User: A serine in one loop of this target, a MarR family winged helix-turn-helix regulator from Rhizobium, pairs its backbone with a nanobody's. What else holds the pair together?

Target: MIEPESIGFLIAETARLQRSEFEKRIAGAGFELTPGEARALLVIGNRSGCRQNEIAEKMGVEPMTMSGYIDKLESLELVARLPDPTDRRARNVVMTPKAEPMLAEIRQLAKMLLSDMVSEMAEGEREALHSALKIVKAALVSMSASRDAE

Starting nanobody: QVQLVESGGGLVQAGGSLRLSCAASGNIFYVGIYGWYRQTPGSQRELVATIAMPKRYGAGNTNYVDSVKGRFTISGDNAKNTVYLQMSSLKPEDTAVYYCNLFQYDLGRKEVYEYWGQGTQVTVSS

Backbone model:
Amino acid sequence: MIEPESIGFLIAETARLQRSEFEKRIAGAGFELTPGEARALLVIGNRSGCRQNEIAEKMGVEPMTMSGYIDKLESLELVARLPDPTDRRARNVVMTPKAEPMLAEIRQLAKMLLSDMVSEMAEGEREALHSALKIVKAALVSMSASRDAE
Amino acid sequence: QVQLVESGGGLVQAGGSLRLSCAASGNIFYVGIYGWYRQTPGSQRELVATIAMPKRYGAGNTNYVDSVKGRFTISGDNAKNTVYLQMSSLKPEDTAVYYCNLFQYDLGRKEVYEYWGQGTQVTVSS
């Protein structure tokens, strides 16, 4: 087993390369959004109505950075902030109908990137990769949840 | 104006199930969050569950109060402007009047409005 190609190294490196390629494709498509803002819209569109801080955690960005992304998306009328029912100081971010065509384009770029990434894999290999990554993700989420509870 | 009408309440034995419906009518902009709340006499209304309106490309986020997690499921059908609360493994402490709520963003006025239904009684007997 080669240390530079350990599972841990490969996970980190492929994540970096995937994000870099996604950003290049977003930049090349001519949206009125930076790659970070496009990622934010994709995450919000995947689950409308999340708290702003939950979206930031999913994206791995600081709260102020996330606020800047949402400010931009709101200025373009792609999202809206609504009061959180349980904490009036929190905001839930919802997608507007105006965002749907742009989100569809961003989703298509993400789907094409995924297709290109796995194009040389047999279907069984794709299924195995998906299953293994779900297990690894669950373990990492569990470790983080245990640490935050302390 | 939006009107919310709840239905599906009633009397059920402990361990049983009920499905509540909340039908919305009027000016629906599809930019909003529905909620189910419940209230017993002498208490403030308690949030039970919320769902953001589903979109063409994704799911609406759902949240639940801890006491109902795993037992209640909130869902929606935008084509029917209806939100559901599926309640399973009901306990006597779930006895309450259940209210439907909607926070909606008015696209033209760029303002948030809140609407409530009249409530439906759920009674869980021992």

Expert: Besides that serine, Ser48, the target offers nonpolar strand residues such as Leu82, Val94 and Met95, and a helix carrying Glu100 and Arg107. Numbering is sequential along each chain, without an antibody scheme. All structures and outcomes here come from computed predictions, not measured affinities. Each round is compared with the incumbent, the best design so far.

User: What does G32K do in CDR1, where the glycine grazes the target's Leu82 and Val94?

Expert: The predicted effect is negative, so the starting design stays. No reliable pose emerges; a long, charged lysine probably fits poorly beside these nonpolar residues.

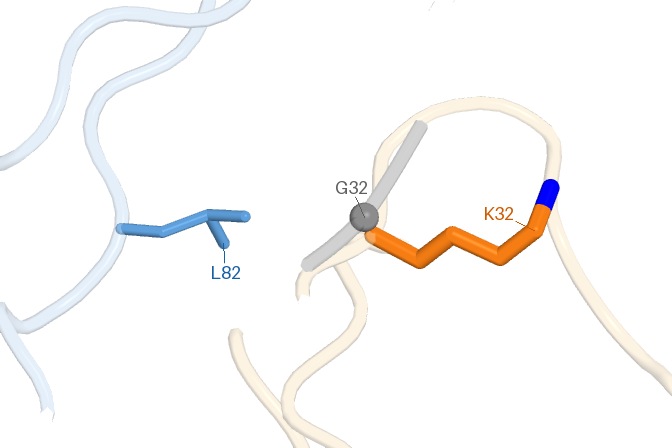
G32K beside the target's Leu82, with the old residue gray, the new one orange and the target blue. Here and below, any dashes link polar atoms that lie close in one sampled model; the text counts only contacts that most of the models share.

User: And K55R/Y57T/L107F? In CDR2, Lys55 hydrogen-bonds to the target's Met95 backbone and Tyr57 contacts its Glu100 and Arg107. In CDR3, Leu107 brushes the target's Pro97.

Expert: This is predicted to bind better and becomes the incumbent. Arg55 forms a salt bridge with Glu100, Thr57 nestles against the target's Met95, Glu100 and Leu103, and Phe107 covers its Glu77 and Thr96. The binder's Lys110 loses its salt bridge to Glu77. Added packing may help, but no single replacement can be credited.

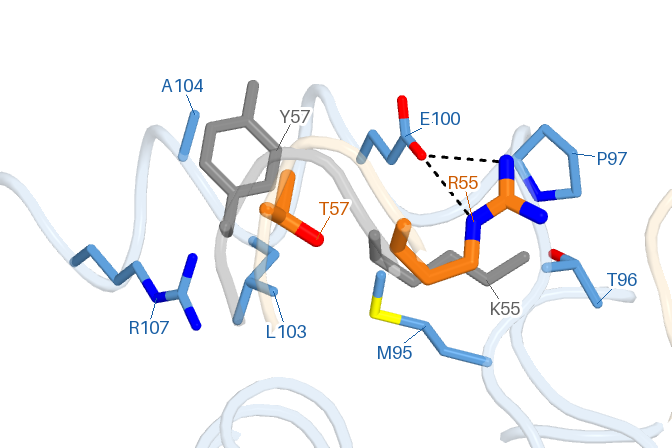
Y57T and K55R near the target's Met95, Glu100, Leu103 and Arg107.

User: Next is A52L/T57F/Y105M. Ala52 lightly meets the target's Ser48, Gly49 and Val94, Thr57 sits by Met95, and Tyr105 rests on the target's Ala80.

Expert: The combination is computed to be strongly unfavorable and is dropped. Without a dependable pose, contacts cannot explain why.

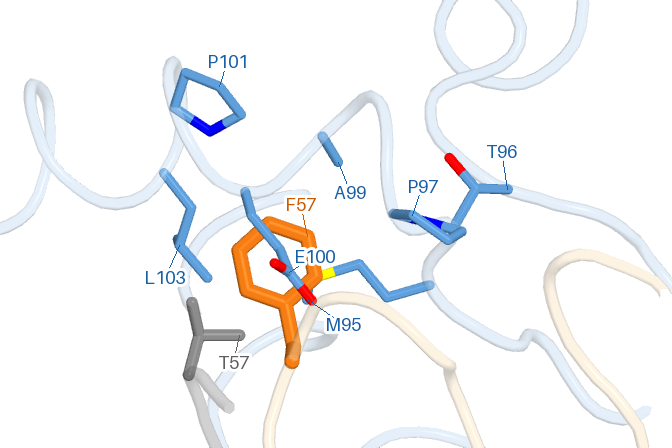
T57F laid onto the earlier pose, near the target's Met95, Glu100 and Leu103.

User: What about I33H/E114S? Ile33 lies against the target's Leu82, Asn92 and Val94, while CDR3's Glu114 forms a salt bridge with its Arg88.

Expert: It is predicted to impair binding severely, so the incumbent holds. The pose is uncertain. A polar ring on a largely nonpolar patch, the removed charge, or both could be responsible.

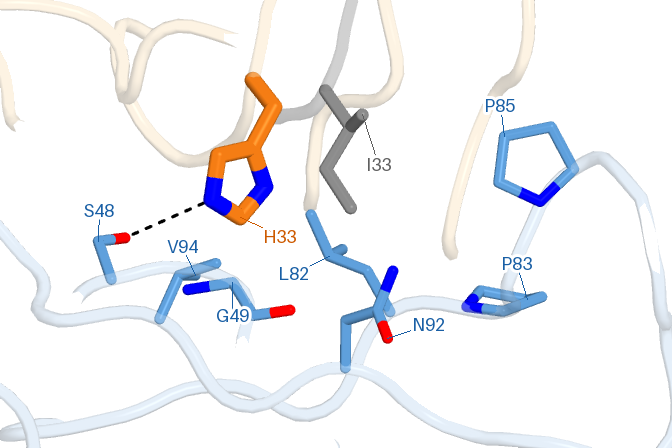
I33H among the target's Leu82, Asn92 and Val94.

User: How does A52F/T57I/E114D fare, at the positions beside the target's Ser48, Met95 and Arg88 respectively?

Expert: Predicted binding is about unchanged, and it is not adopted. The pose shifts: Phe52 reaches the target's Asn92 and Val94, Ile57 keeps only Met95, and Asp114 has no stable partner. The binder's Tyr30 gains packing while Val31 and Ile33 lose some, so gains may offset losses.

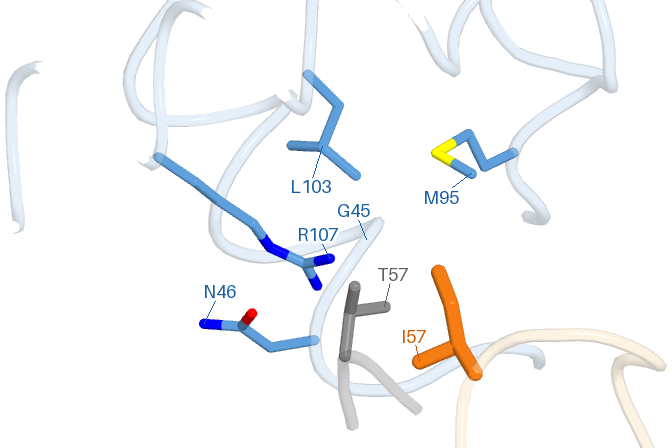
T57I near the target's Met95, Leu103 and Arg107, with the old binder laid onto the new pose.

User: Take A59G/F107W/E114Y. Ala59 pairs backbones with the target's Ser48, Phe107 covers Glu77 and Thr96, and Glu114 binds Arg88.

Expert: The set is predicted to bind worse and is discarded. Gly59 keeps the backbone bond, but Trp107 leaves Thr96, and Tyr114 offers Arg88 a hydrogen bond without a complementary charge. Those losses, or glycine's flexibility, might account for it.

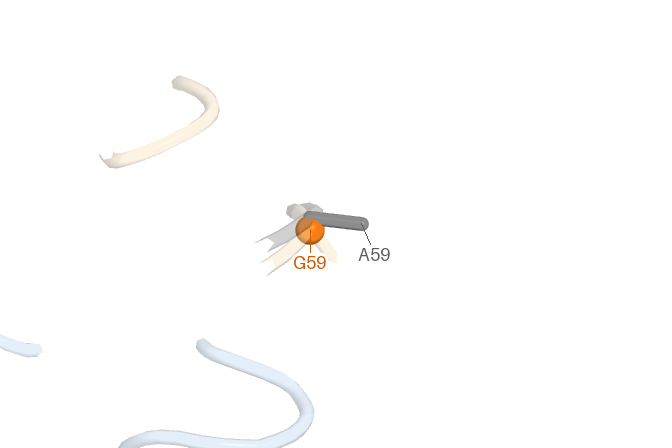
A59G, with no target residue near enough to be drawn.

User: And G58Q alone, where CDR2 just skims the target's Gly45?

Expert: The computed effect is unfavorable, leaving the incumbent in place. Gln58 hydrogen-bonds to the target's Ile44 and Gly45 backbones, but neighboring Thr57 slips off the target's Glu100 and Leu103. Adding a side chain may distort a loop that relies on glycine.

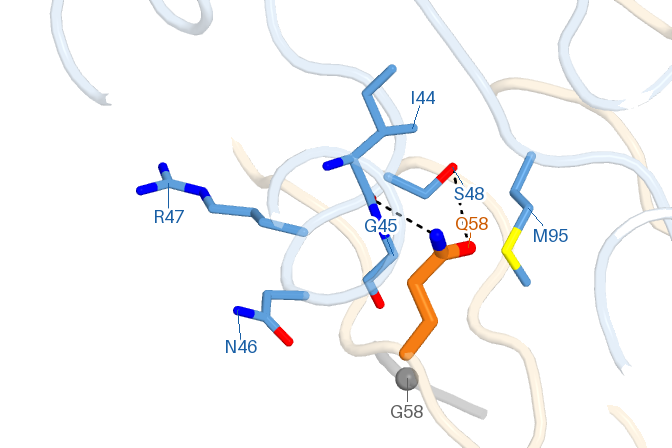
G58Q beside the target's Ile44, Gly45, Arg47 and Ser48.

User: What happens with I33T/A52T/F107Y? Ile33 and Ala52 flank the target's Val94, and Phe107 lies on its Glu77 and Thr96.

Expert: The predicted effect is strongly negative, and none is kept. Tyr107 retains its contacts and Thr52 packs more closely, but Thr33 scarcely reaches Leu82, and Ala59 loses its bond to Ser48. Weaker nonpolar packing and broken backbone pairing are plausible causes.

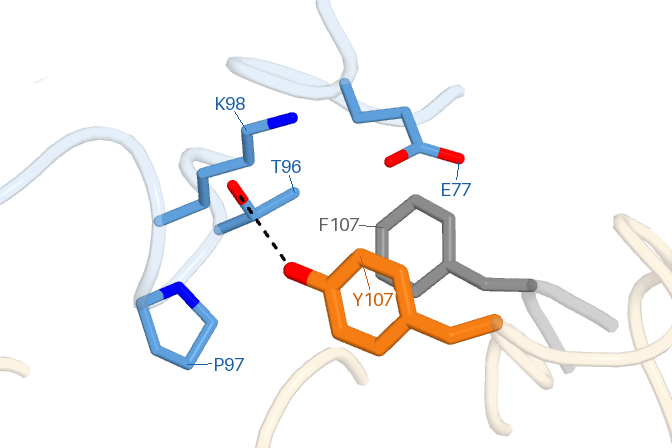
F107Y near the target's Glu77, Thr96 and Pro97.

User: How about A59F, at the residue that pairs with the target's Ser48?

Expert: That is predicted to impair binding, so alanine stays. Phe59 makes no lasting contact, and Thr57 loses its hold on the target's Glu100, Leu103 and Arg107. The bulky ring probably unsettles this stretch of CDR2.

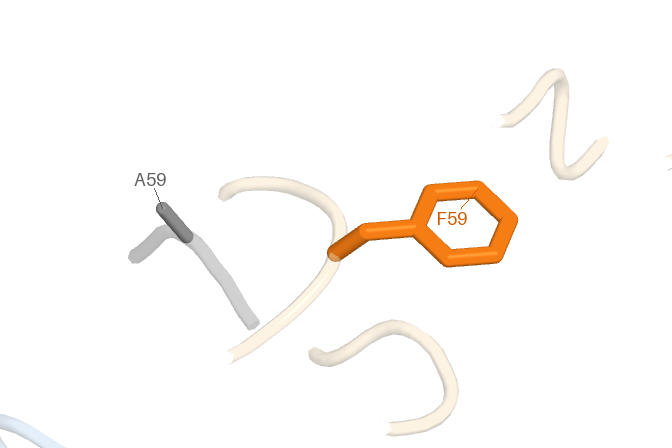
A59F, with the old binder laid onto the new pose and no target residue close enough to show.

User: In CDR3, Phe103 leans on the target's Pro83 and Arg88. What does F103L do?

Expert: It is predicted to improve binding and becomes the incumbent. Leucine only brushes those residues and Leu82, while the binder's Phe107 gains the target's Ala80. A smaller side chain may let CDR3 settle better.

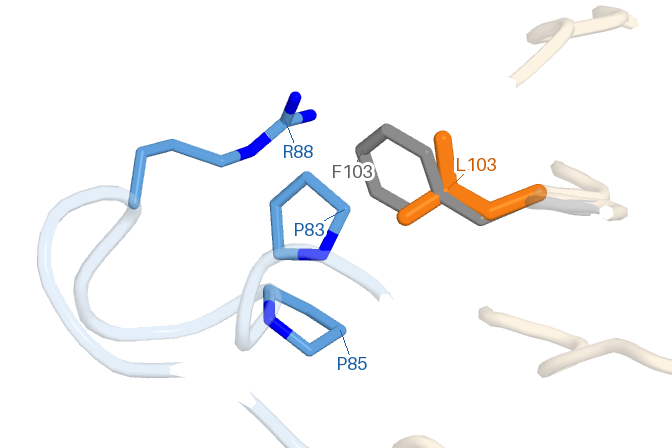
F103L near the target's Pro83, Pro85 and Arg88.

User: Then Y30E/V112T? Tyr30 grazes the target's Met95 and Pro97, and Val112 sits against its Leu82 and Pro83.

Expert: This pair is predicted to bind much worse and is set aside. Glu30 touches Pro97 and Thr112 keeps valine's partners, so the contacts explain little. Burying polar groups against nonpolar surfaces may be the cost.

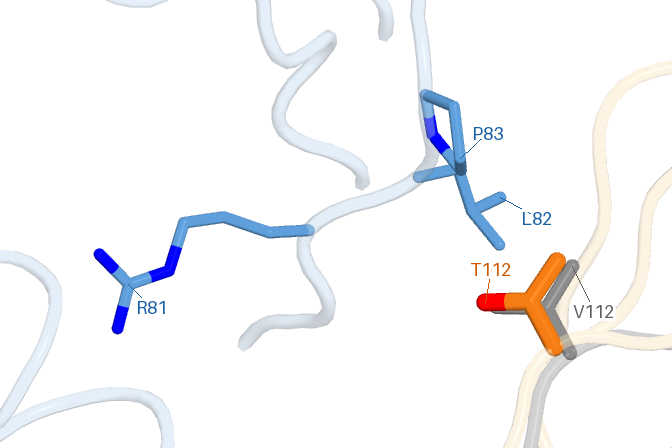
V112T beside the target's Arg81, Leu82 and Pro83.

User: Consider R55I/R56Y/F107L. Both arginines form salt bridges with the target's Glu100, and Phe107 spans its Glu77, Ala80 and Thr96.

Expert: These replacements are computed to be unfavorable, and the incumbent remains. Ile55 loses steady contact, Tyr56 meets Met95 and hydrogen-bonds to Glu100, and Leu107 retains only Thr96. Losing both positive charges or the ring's coverage could matter.

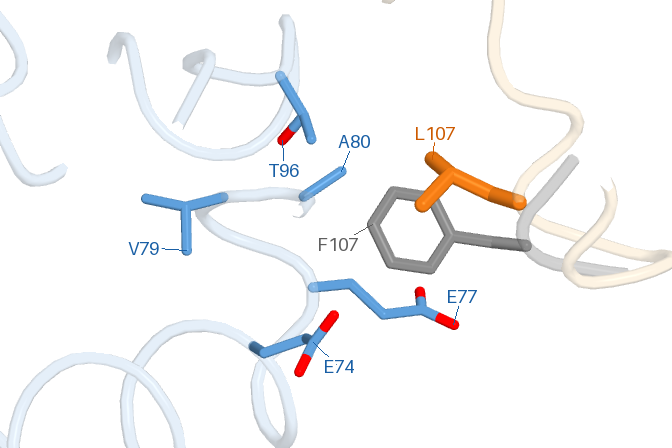
F107L near the target's Glu77, Ala80 and Thr96.

User: What of V31Q/Y105L, where Val31 rests on the target's Thr96 and Tyr105 on its Ala80?

Expert: The predicted effect is heavily negative, so both originals stay. No trustworthy pose results. Tyr105 is also replaced in the earlier, unfavorable A52L/T57F/Y105M, which suggests its ring matters without isolating it.

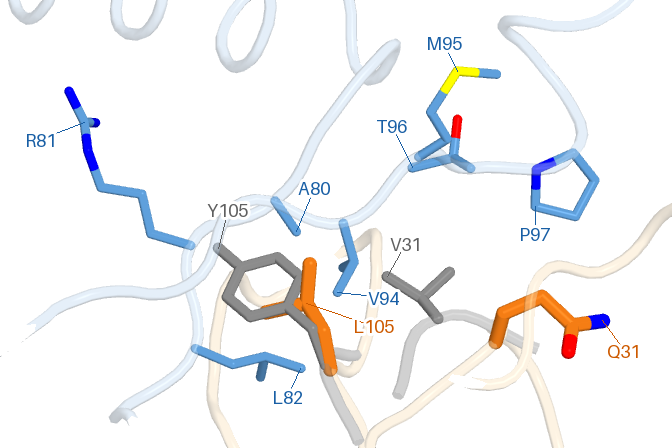
V31Q and Y105L laid onto the earlier pose, near the target's Ala80, Val94 and Thr96.

User: And M53I/R55G? Met53 has no steady partner, while Arg55 touches the target's Met95 and Pro97 and pairs with Glu100.

Expert: The predicted effect is positive, making this the incumbent. Gly55 gives up the salt bridge, but backbone hydrogen bonds appear from Ile53 to the target's Ser48, Arg56 to Glu100, and Ala59 to Asn46. Thr57 now bonds to Arg107 through its side chain. CDR2 seems to seat differently, though either replacement could be responsible.

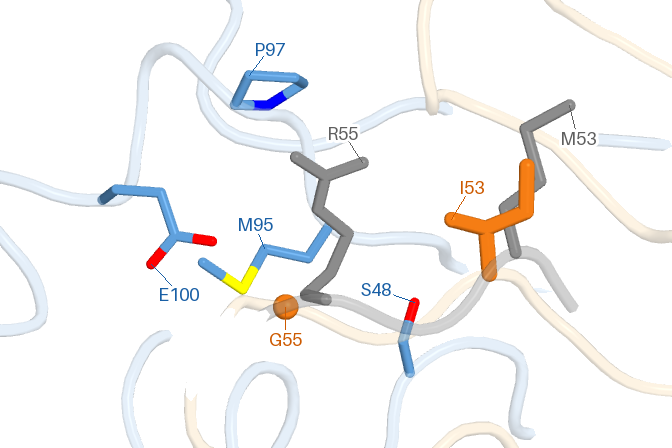
R55G and M53I near the target's Ser48, Met95, Pro97 and Glu100.

User: Given that bond between Thr57 and the target's Arg107, what does T57L do?

Expert: The predicted effect is neutral, so threonine stays. Leucine lies against Arg107 instead, and that packing apparently compensates for the hydrogen bond.

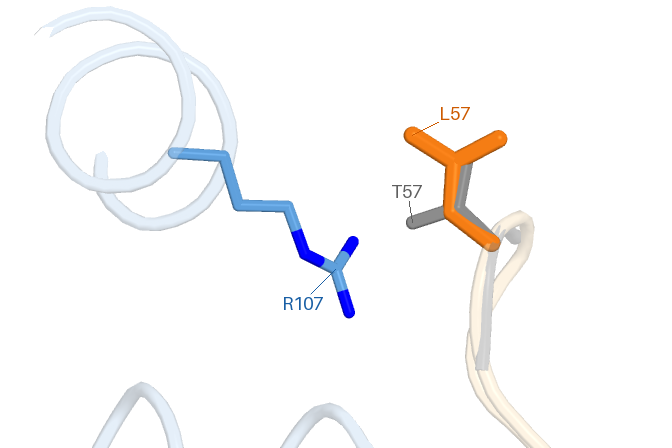
T57L beside the target's Arg107.

User: And I53T/P54T? Ile53 bonds to the target's Ser48 through its backbone, and Pro54 skims the same serine.

Expert: Predicted binding hardly changes, and the incumbent is retained. Both threonines preserve those contacts, probably because the main chain supplies the bond.

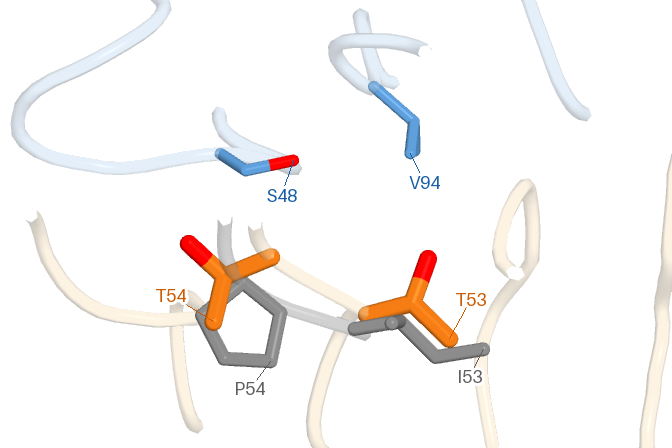
I53T and P54T near the target's Ser48 and Val94.

User: Which design is best overall?

Expert: The one carrying M53I/K55G/Y57T/F103L/L107F is predicted to bind far better than the start, with a confidently modelled interface.

Its sequence is: QVQLVESGGGLVQAGGSLRLSCAASGNIFYVGIYGWYRQTPGSQRELVATIAIPGRTGAGNTNYVDSVKGRFTISGDNAKNTVYLQMSSLKPEDTAVYYCNLLQYDFGRKEVYEYWGQGTQVTVSS

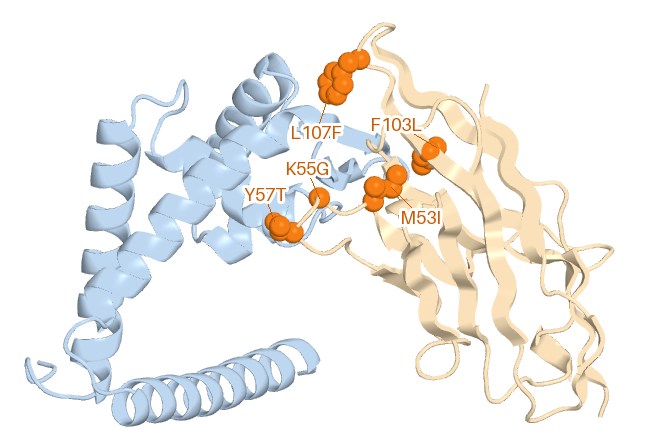
The final complex, with the target pale blue, the binder pale orange and the changed side chains as orange spheres.

User: What does this target want from a binder?

Expert: The predictions favor backbone pairing with its Asn46 and Ser48 loop, supplied by the binder's Ile53, Ala59 and Asn61. Keep Gly58 and Ala59 small, since enlarging either is computed to be unfavorable. Position 55 needs no charge in the final loop, and position 57 accepts threonine or leucine against the target's Arg107.

Elsewhere they favor nonpolar packing: Ile33 on the target's Leu82 and Val94, Val112 on Leu82 and Pro83, Val31 on Thr96, and the rings of Tyr105 and Phe107 around Ala80. Those preferences come from grouped replacements and are less certain than the preference for leucine over phenylalanine at binder position 103. Avoid lysine at position 32, and be wary of polar side chains at 30, 31, 33 and 112.